Nanobody recognition of a BlaI/MecI/CopY family regulator

The target was a BlaI/MecI/CopY family transcriptional regulator from Bacteroidota, possibly a single domain of it.

Target sequence: MEALTKAEEQVMQALWSIGQGFVKDVLNALQPPKRGESAPAYTTISTILRILEQKGFVGHEAFGRSHRYFPKVDREDYSARSVRRVVKDYFGGSPKGLLSHFIEKEDLSMDDLDALLKVIRERQQKR

Starting nanobody, numbered sequentially along the chain: QVQLVESGGGLVQPGGSLRLSCAASGSSFRPSSMGWYRQAPGEQRESVASMTSSGRTYYADSVKGRFTISRDNAKNTVALQMNSLKPEDTAVYYCHAFYLGDDYDPNYWGQGTQVTVSS

The predicted pose of the binder on its target:
Amino acid sequence: MEALTKAEEQVMQALWSIGQGFVKDVLNALQPPKRGESAPAYTTISTILRILEQKGFVGHEAFGRSHRYFPKVDREDYSARSVRRVVKDYFGGSPKGLLSHFIEKEDLSMDDLDALLKVIRERQQKR
Amino acid sequence: QVQLVESGGGLVQPGGSLRLSCAASGSSFRPSSMGWYRQAPGEQRESVASMTSSGRTYYADSVKGRFTISRDNAKNTVALQMNSLKPEDTAVYYCHAFYLGDDYDPNYWGQGTQVTVSS
């Protein structure tokens, strides 16, 4: 499976946030451009949606000449795959390395830690 | 090798019902999406219904309220209950599955099953 480009991911994030939409709806749902960057053109977003459809990530319903797009993949499924790819590509296949990076860079709350421990204990009990 | 096997097509009178079924085999991964497309002669293939692994559904407007998609993730099967069928629903119906894996092409299609709605 090919990884999504940054632009393709941004379009998927917009589509996941609105559930479904025409090219204009997706364009309006994009994150604001970064400082020094211009907003993407309508034709750019239309092209990316067609690429995503060819890759199987989105589908459409036709309304005359217009297409209403929808995601065919849950955000959660893609996010889980993306994390595995980051671990493989940037942390030598070691989830420990990624976790250590987050511990150094993030200020986790005690509620977050308790939730993580609960998940871990539940997995151990199922074994 | 992933394979999709459809069943349940046939000839039915207008107003009738059919249930299509599709089973995916050949992968230990659960498909991230399963669904149905259809193609009438001389037309482009169109999405009819799809369901993600979390149960989010999408229907073409032309079938909403008449068709219901369901999915058994444990068995990697998807079904389409088609009620109140119309002659316009006549098409070859294709099962589709999408796998988030390492395969070059994550899209898999069945060979299709004919649905004919005619008096």
């Amino acid at each position: 499976m090919e990884a999504l480009t940054k632009a393709e991911e941004q379009v998927m994030q917009a589509l996941w946030s609105i559930g479904q939409g025409f090219v204009k709806d997706v364009l309006n749902a994009l994150q604001p451009p970064k400082r020094g960057e211009s907003a993407p053109a309508y034709t750019t977003i239309s092209t990316i949606l067609r690429i995503l459809e060819q890759k199987g990530f989105v589908g459409h319903e036709a309304f005359g000449r217009s297409h209403r797009y929808f995601p065919k993949v849950d955000r959660e499924d893609y996010s889980a795959r993306s994390v595995r790819r980051v671990v493989k590509d940037y942390f030598g296949g070691s989830p420990k390395g990624l976790l250590s990076h987050f511990i150094e860079k993030e200020d986790l709350s005690m509620d977050d830690l308790d939730a993580l421990l609960k998940v871990i204990r539940e997995r151990q009990q199922k074994r | 090798q992933v394979q999709l096997v459809e069943s349940g097509g046939g000839l039915v009178q207008p107003g009738g019902s059919l249930r299509l079924s599709c089973a995916a085999s050949g992968s230990s991964f659960r498909p991230s999406s399963m669904g149905w497309y259809r193609q009438a002669p001389g037309e482009q293939r169109e999405s009819v219904a799809s369901m993600t692994s979390s149960g989010r559904t999408y229907y073409a407007d032309s079938v909403k309220g008449r068709f219901t998609i369901s999915r058994d993730n444990a068995k990697n099967t998807v079904a389409l209950q088609m009620n109140s069928l119309k002659p316009e629903d006549t098409a070859v119906y294709y099962c589709h599955a999408f796998y988030l894996g390492d395969d070059y092409d994550p899209n898999y299609w069945g060979q299709g099953t004919q649905v004919t709605v005619s008096s």

All structures here were predicted, and every binding outcome was computed from them rather than measured.

The first step combined T52S, F98Y and G101S. The binder's Thr52, in CDR2, had touched target Lys72 and hydrogen-bonded to Asp74. In CDR3, Phe98 had rested on target Gly56, Phe57 and Val73, while Gly101 only grazed Met1 and Arg81. The variant ranked worse and was dropped. It had no reliable pose, so the responsible swap was unclear.

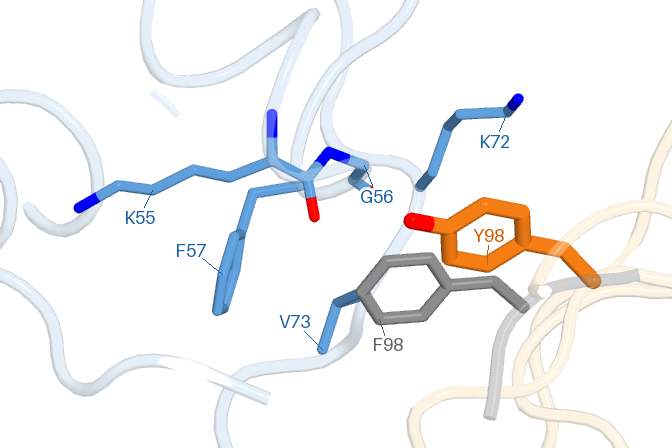
F98Y beside target Gly56, Phe57 and Val73, with the old side chain gray, the new one orange and target residues blue. Here and below, any dashes link polar atoms that lie close in one sampled model; only those that persist from model to model count as bonds in the text.

Next, L100I altered a CDR3 leucine lying against target Phe57, Val73, Asp77, Tyr78 and Arg81. Predicted affinity was essentially unchanged, and leucine stayed. Isoleucine kept these contacts except Asp77, suggesting that the patch accepted either branching pattern.

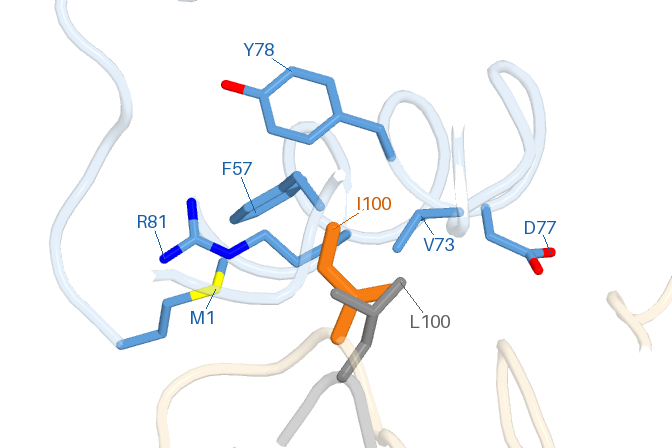
L100I among target Phe57, Val73, Tyr78 and Arg81.

S32T and T52N followed. Ser32, in CDR1, had brushed target Lys72 and Asp77, and Thr52 had engaged Lys72 and Asp74. The pair was predicted to weaken binding and was discarded. No dependable pose emerged. Both replacements of Thr52 had now accompanied this result, though neither was tested alone.

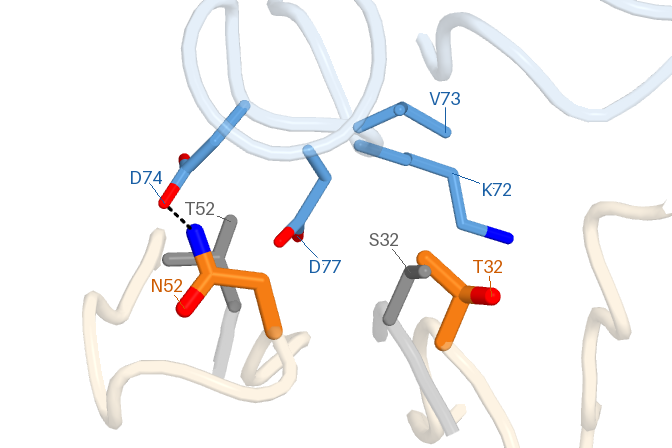
T52N and S32T near target Lys72, Asp74 and Asp77.

S33E, S54T and F98S changed all three binder loops. Ser33 had leaned on target Lys72, Ser54 had hydrogen-bonded to Asp74 through backbone and side chain, and Phe98 had covered the Phe57 patch. The modelled interface deteriorated, and the swaps were rejected. The pose was uncertain, though losing a ring from a nonpolar surface was one plausible cost.

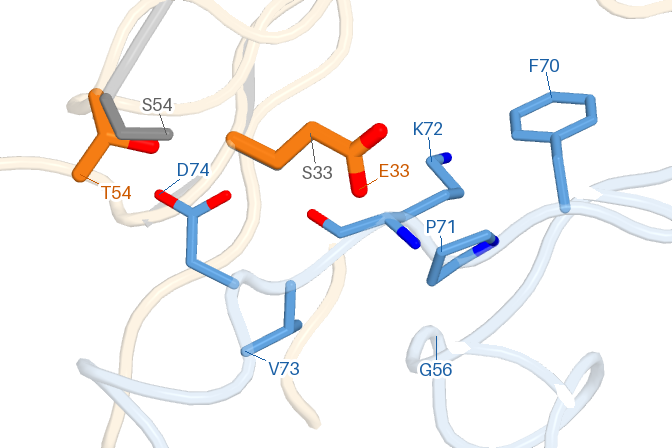
S54T and S33E near target Lys72 and Asp74, with the variant laid onto the earlier pose.

The next step paired R56K, at a CDR2 residue without steady target contact, with L100Y, at the leucine on the target's Phe57 and Tyr78 patch. Predicted affinity was higher, and this became the working design. The binder's Lys56 just reached target Asp74. Tyr100 touched Met1, Phe57, Tyr78 and Arg81, and hydrogen-bonded to Ser82 and, through its backbone, Arg81. A ring with a polar tip may have suited this mixed surface, but neither swap was isolated.

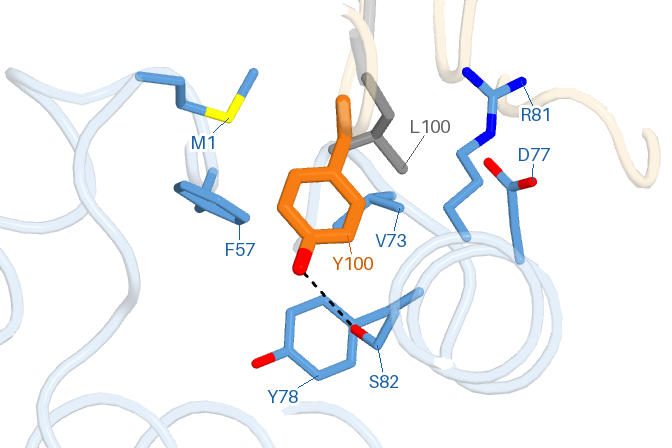
L100Y among target Phe57, Tyr78, Arg81 and Ser82.

F29Y and S32L were then made in CDR1. In the working design, Phe29 lay on target Arg81, and Ser32 touched Val73 and hydrogen-bonded to Asp77. The variant ranked worse and was set aside. Tyr29 shifted to Arg84, while Leu32 met Val73, Asp77 and Arg81. Replacing a hydroxyl with hydrocarbon beside a carboxylate may have outweighed the added packing.

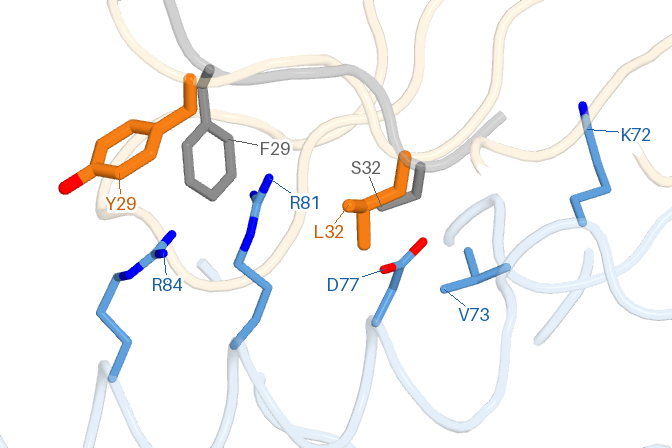
S32L and F29Y near target Val73, Asp77, Arg81 and Arg84.

S33I was tried with Y99W. The binder's Ser33 had touched target Lys72 and hydrogen-bonded to its backbone, whereas Tyr99 had scarcely met Met1. Predicted affinity was far lower, and neither swap was kept. The binder found no convincing placement. Isoleucine could not supply serine's hydroxyl and may have crowded Lys72.

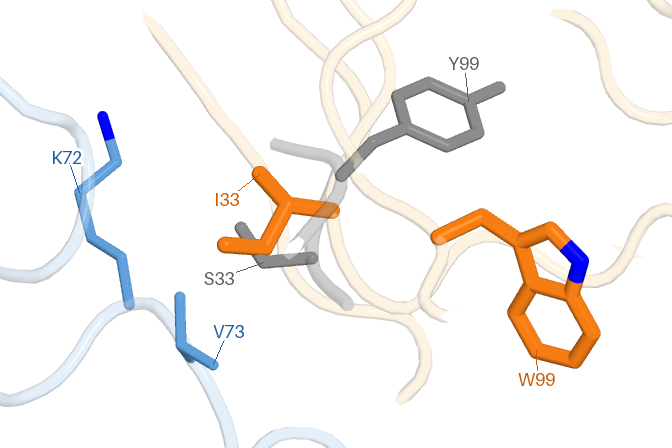
S33I and Y99W with target Lys72 and Val73.

S32N, S50P and S54G replaced binder serines that had contacted target Val73 and Asp77, Phe70, and Asp74, respectively. The modelled interface deteriorated, leaving the working design in place. Pro50 still met Phe70, but Asn32 made only glancing contacts, and Gly54 kept just its backbone bond to Asp74. The binder's Ser53 also let go of Asp74, so thinner hydrogen bonding around that carboxylate was a likely cause.

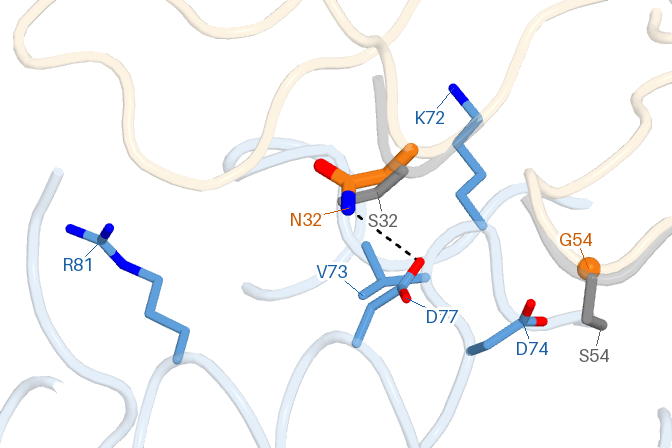
S32N and S54G near target Val73, Asp74 and Asp77.

H96N, at the base of CDR3, changed a histidine that had hydrogen-bonded to target Lys72. This single swap was predicted to strengthen binding and was adopted. Asn96 kept the bond, while the binder's Ser32 gained one to the Lys72 backbone, Ser53 bonded to Asp77, and Lys56 formed a salt bridge with Asp74. Some other contacts lapsed, but the smaller, neutral side chain may have let the loops settle more comfortably around Lys72.

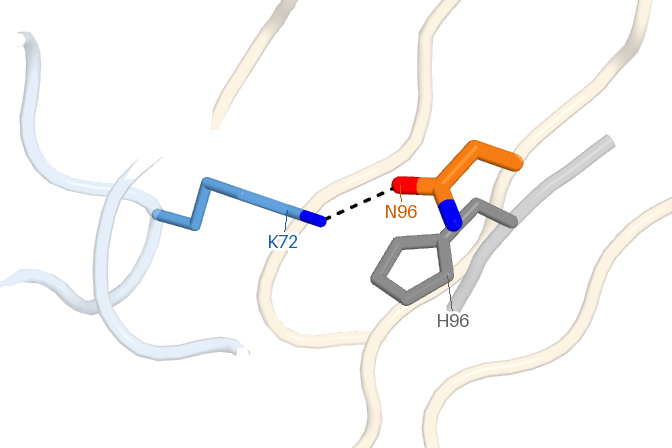
H96N beside target Lys72.

P31F, Y100L and D105Y came next. The binder's Pro31 had no lasting target contact, Tyr100 occupied the Phe57 and Tyr78 patch, and Asp105 formed a salt bridge with target Arg81. The variant ranked better, and all three swaps entered the working design. Phe31 stayed out of steady contact, Leu100 touched Phe57, Tyr78 and Arg81, and Tyr105 lay against Lys55 and Phe57. The binder's Asp103 also paired with target Lys88. Wider aromatic coverage of Phe57 may have helped, and tyrosine at 100 was evidently dispensable.

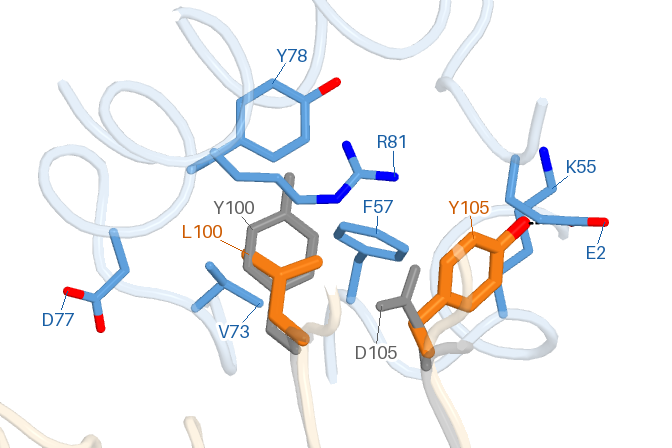
Y100L and D105Y near target Lys55, Phe57, Tyr78 and Arg81.

N96H and Y105D restored two starting residues, replacing the asparagine bonded to target Lys72 and the tyrosine on Lys55 and Phe57. Predicted affinity was much lower, so both reversions were rejected. His96 hardly reached Lys72, Asp105 found no steady partner, and the binder's Ser47 and Ser50 left target Phe70. This supported the value of the two replaced residues without separating their contributions.

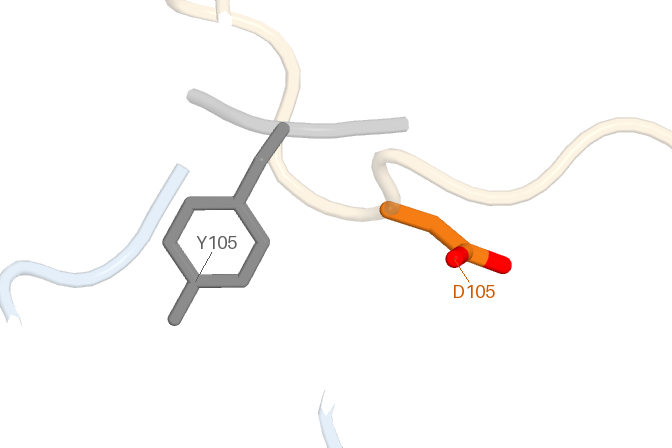
Y105D with the old binder laid onto the new pose and no target residue near enough to draw.

S33E was then combined with Y58I. The binder's Ser33 had adjoined target Lys72, and Tyr58, in CDR2, had rested on Phe70 and Pro71. The variant ranked far worse and was dropped. No trustworthy pose remained. Glutamate might have complemented the lysine's charge, but perhaps lacked room.

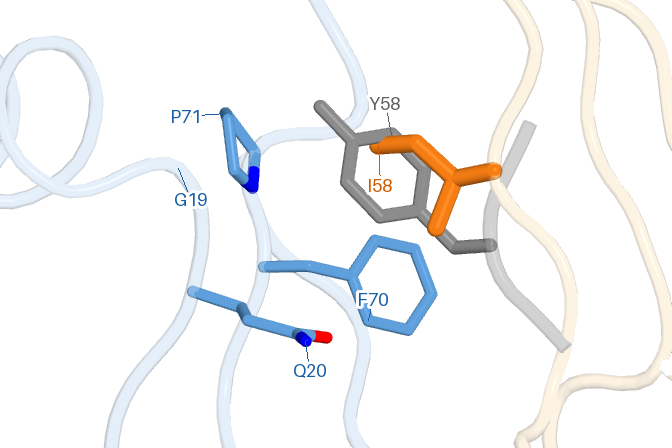
Y58I beside target Phe70 and Pro71.

Another step joined S33Q, F98Y and D102Y. Besides Ser33 at target Lys72 and Phe98 on the Phe57 patch, it changed Asp102, which had a backbone bond to Arg81 and a salt bridge with Arg84. The swaps were predicted to weaken binding greatly and were discarded. The pose was again unresolved, as with every enlargement of Ser33 and every replacement of Phe98, always alongside other swaps.

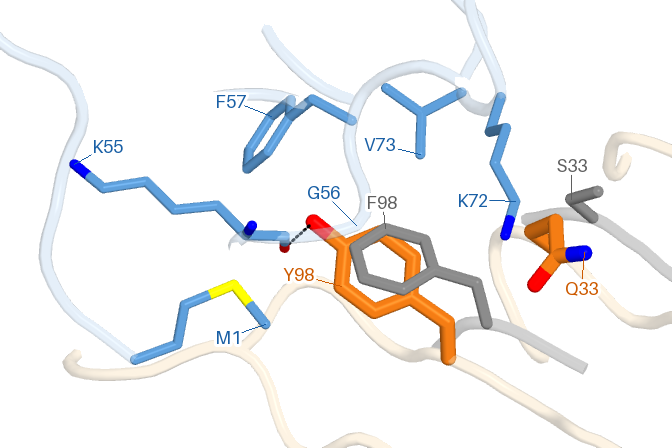
F98Y and S33Q near target Phe57, Lys72 and Val73.

S53Y and N96E replaced the serine hydrogen-bonded to target Asp74 and Asp77 and the asparagine bonded to Lys72. Predicted affinity held about level, and the working design stood. Tyr53 only skimmed the aspartates, but Glu96 formed a salt bridge with Lys72, and the binder's Arg30 formed one with Asp77. The new charge pairs may have offset the lost hydrogen bonds.

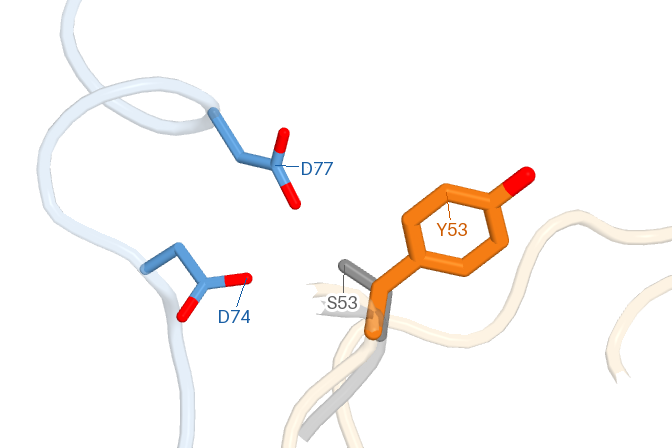
S53Y beside target Asp74 and Asp77.

S54G and N96R altered the binder's links to target Asp74 and Lys72, respectively. The modelled interface deteriorated sharply, and the pair was rejected. The binder took a different pose, with Gly54 bonded to target Asp107 and Arg96 against Met110 and Asp114. A long, positive side chain facing Lys72 probably disfavored the original site, with the missing serine hydroxyl perhaps contributing.

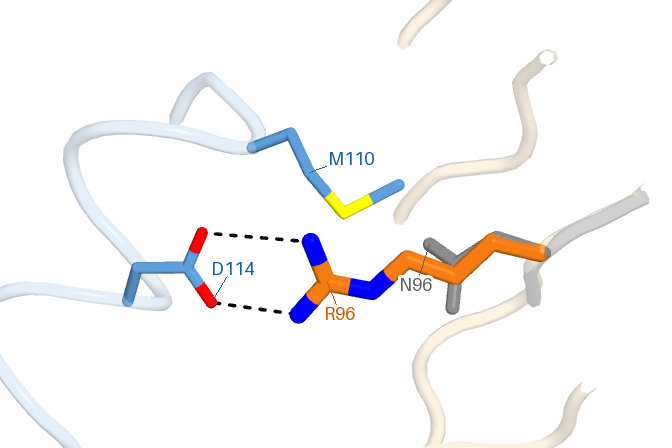
N96R with target Met110 and Asp114, with the old binder laid onto the new pose.

Y58H, N96S and N107P were made together. The binder's Tyr58 had covered target Phe70 and Pro71, Asn96 had bonded to Lys72, and Asn107 had grazed Gly56 and Lys72. The variant ranked about equally and was not adopted. His58 stayed on Phe70 and hydrogen-bonded to Gln20, while Pro107 met Lys55 and Gly56. Ser96 had no steady contact, but the binder's Tyr37 and Ser33 gained bonds to Lys72, possibly compensating.

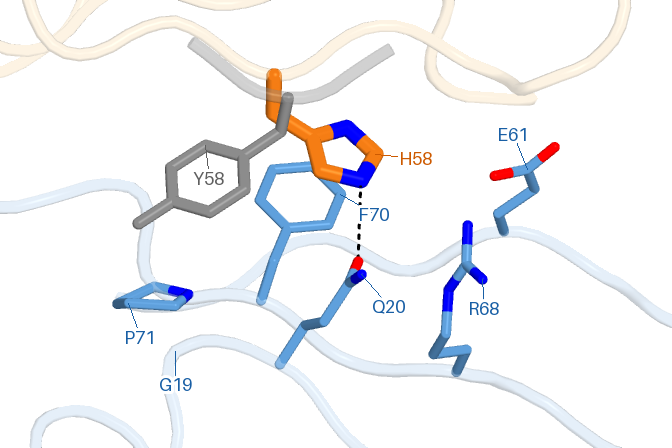
Y58H near target Gln20, Phe70 and Pro71.

Y58L alone then replaced the ring over target Phe70 and Pro71. Predicted affinity was lower, and tyrosine was retained. Leu58 touched Phe70 but no longer Pro71, and the binder's Asp61 lost contact with target Phe63. Together with the histidine and isoleucine variants, this suggested that a flat ring suited the surface better than a branched aliphatic group.

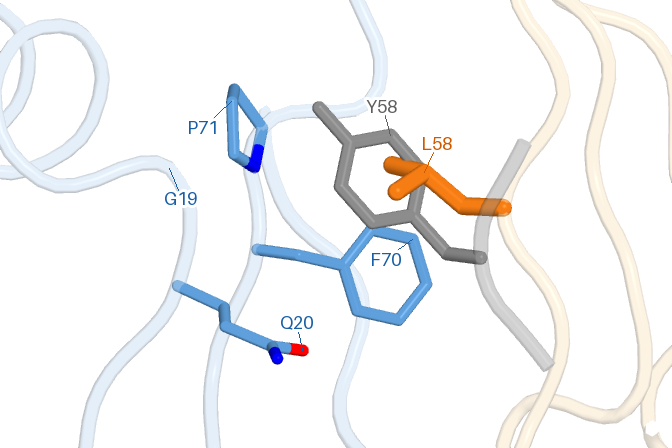
Y58L beside target Phe70 and Pro71.

S53W, G101F and N107D changed the serine bonded to target Asp74 and Asp77, the glycine whose backbone bonded to Arg81, and the asparagine near Gly56 and Lys72. The variant ranked much worse and was discarded. Trp53 and Phe101 made only faint contact, although the binder's new Asp107 formed a salt bridge with Lys72. Since tyrosine at 53 had been tolerated, lost bonds there were an incomplete explanation, and the bulkier tryptophan or the loss of glycine's flexibility may have mattered.

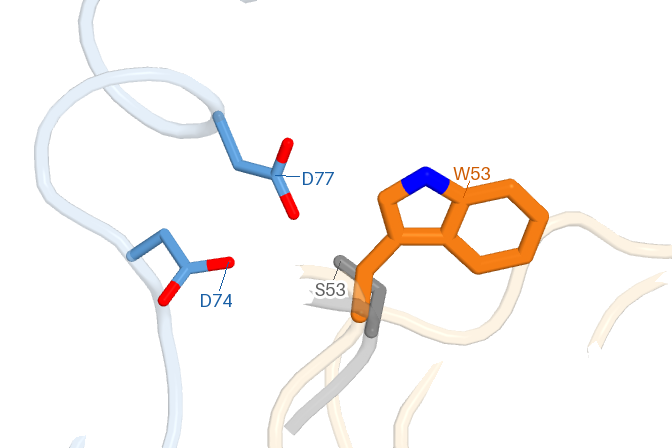
S53W beside target Asp74 and Asp77.

The best design overall carried P31F, R56K, H96N and D105Y, with Leu100 restored. It ranked far better than the start, and its predicted interface was moderately confident.

Final nanobody: QVQLVESGGGLVQPGGSLRLSCAASGSSFRFSSMGWYRQAPGEQRESVASMTSSGKTYYADSVKGRFTISRDNAKNTVALQMNSLKPEDTAVYYCNAFYLGDDYYPNYWGQGTQVTVSS

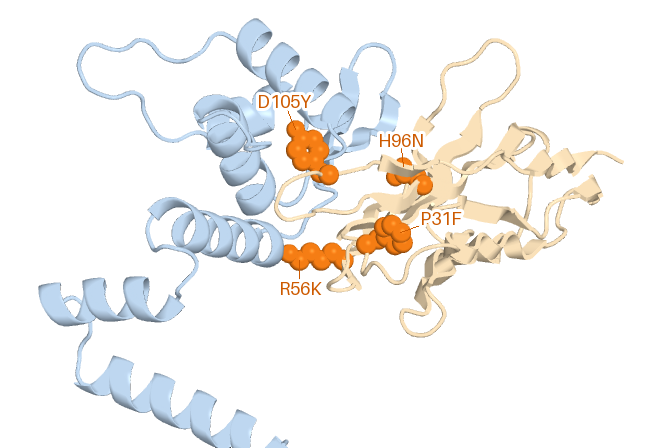
The final complex, with the target pale blue, the binder pale orange and side chains that differ from the start as orange spheres.

For this target, the predictions favor a hydrophobic CDR3 cluster around Phe57, with phenylalanine at binder position 98, leucine, isoleucine or tyrosine at 100, and probably tyrosine at 105. They favor a ring at 58 over target Phe70, and small hydroxyl-bearing residues at 32 and 52 to 54 around target Asp74 and Asp77, with some latitude at 53. Near target Lys72, they favor serine at 33 and asparagine at 96, where glutamate and serine were tolerated in combinations. Gly101, Asp102 and Asp103 complete the modelled interface along the target's basic Arg81, Arg84 and Lys88.

The predictions disfavor histidine at 96 and leucine at 58. On the weaker evidence of combined swaps, they also argue against arginine at 96, enlarging Ser33, replacing Thr52, Phe98 or Gly101, and removing the hydroxyl of Ser32 or Ser54.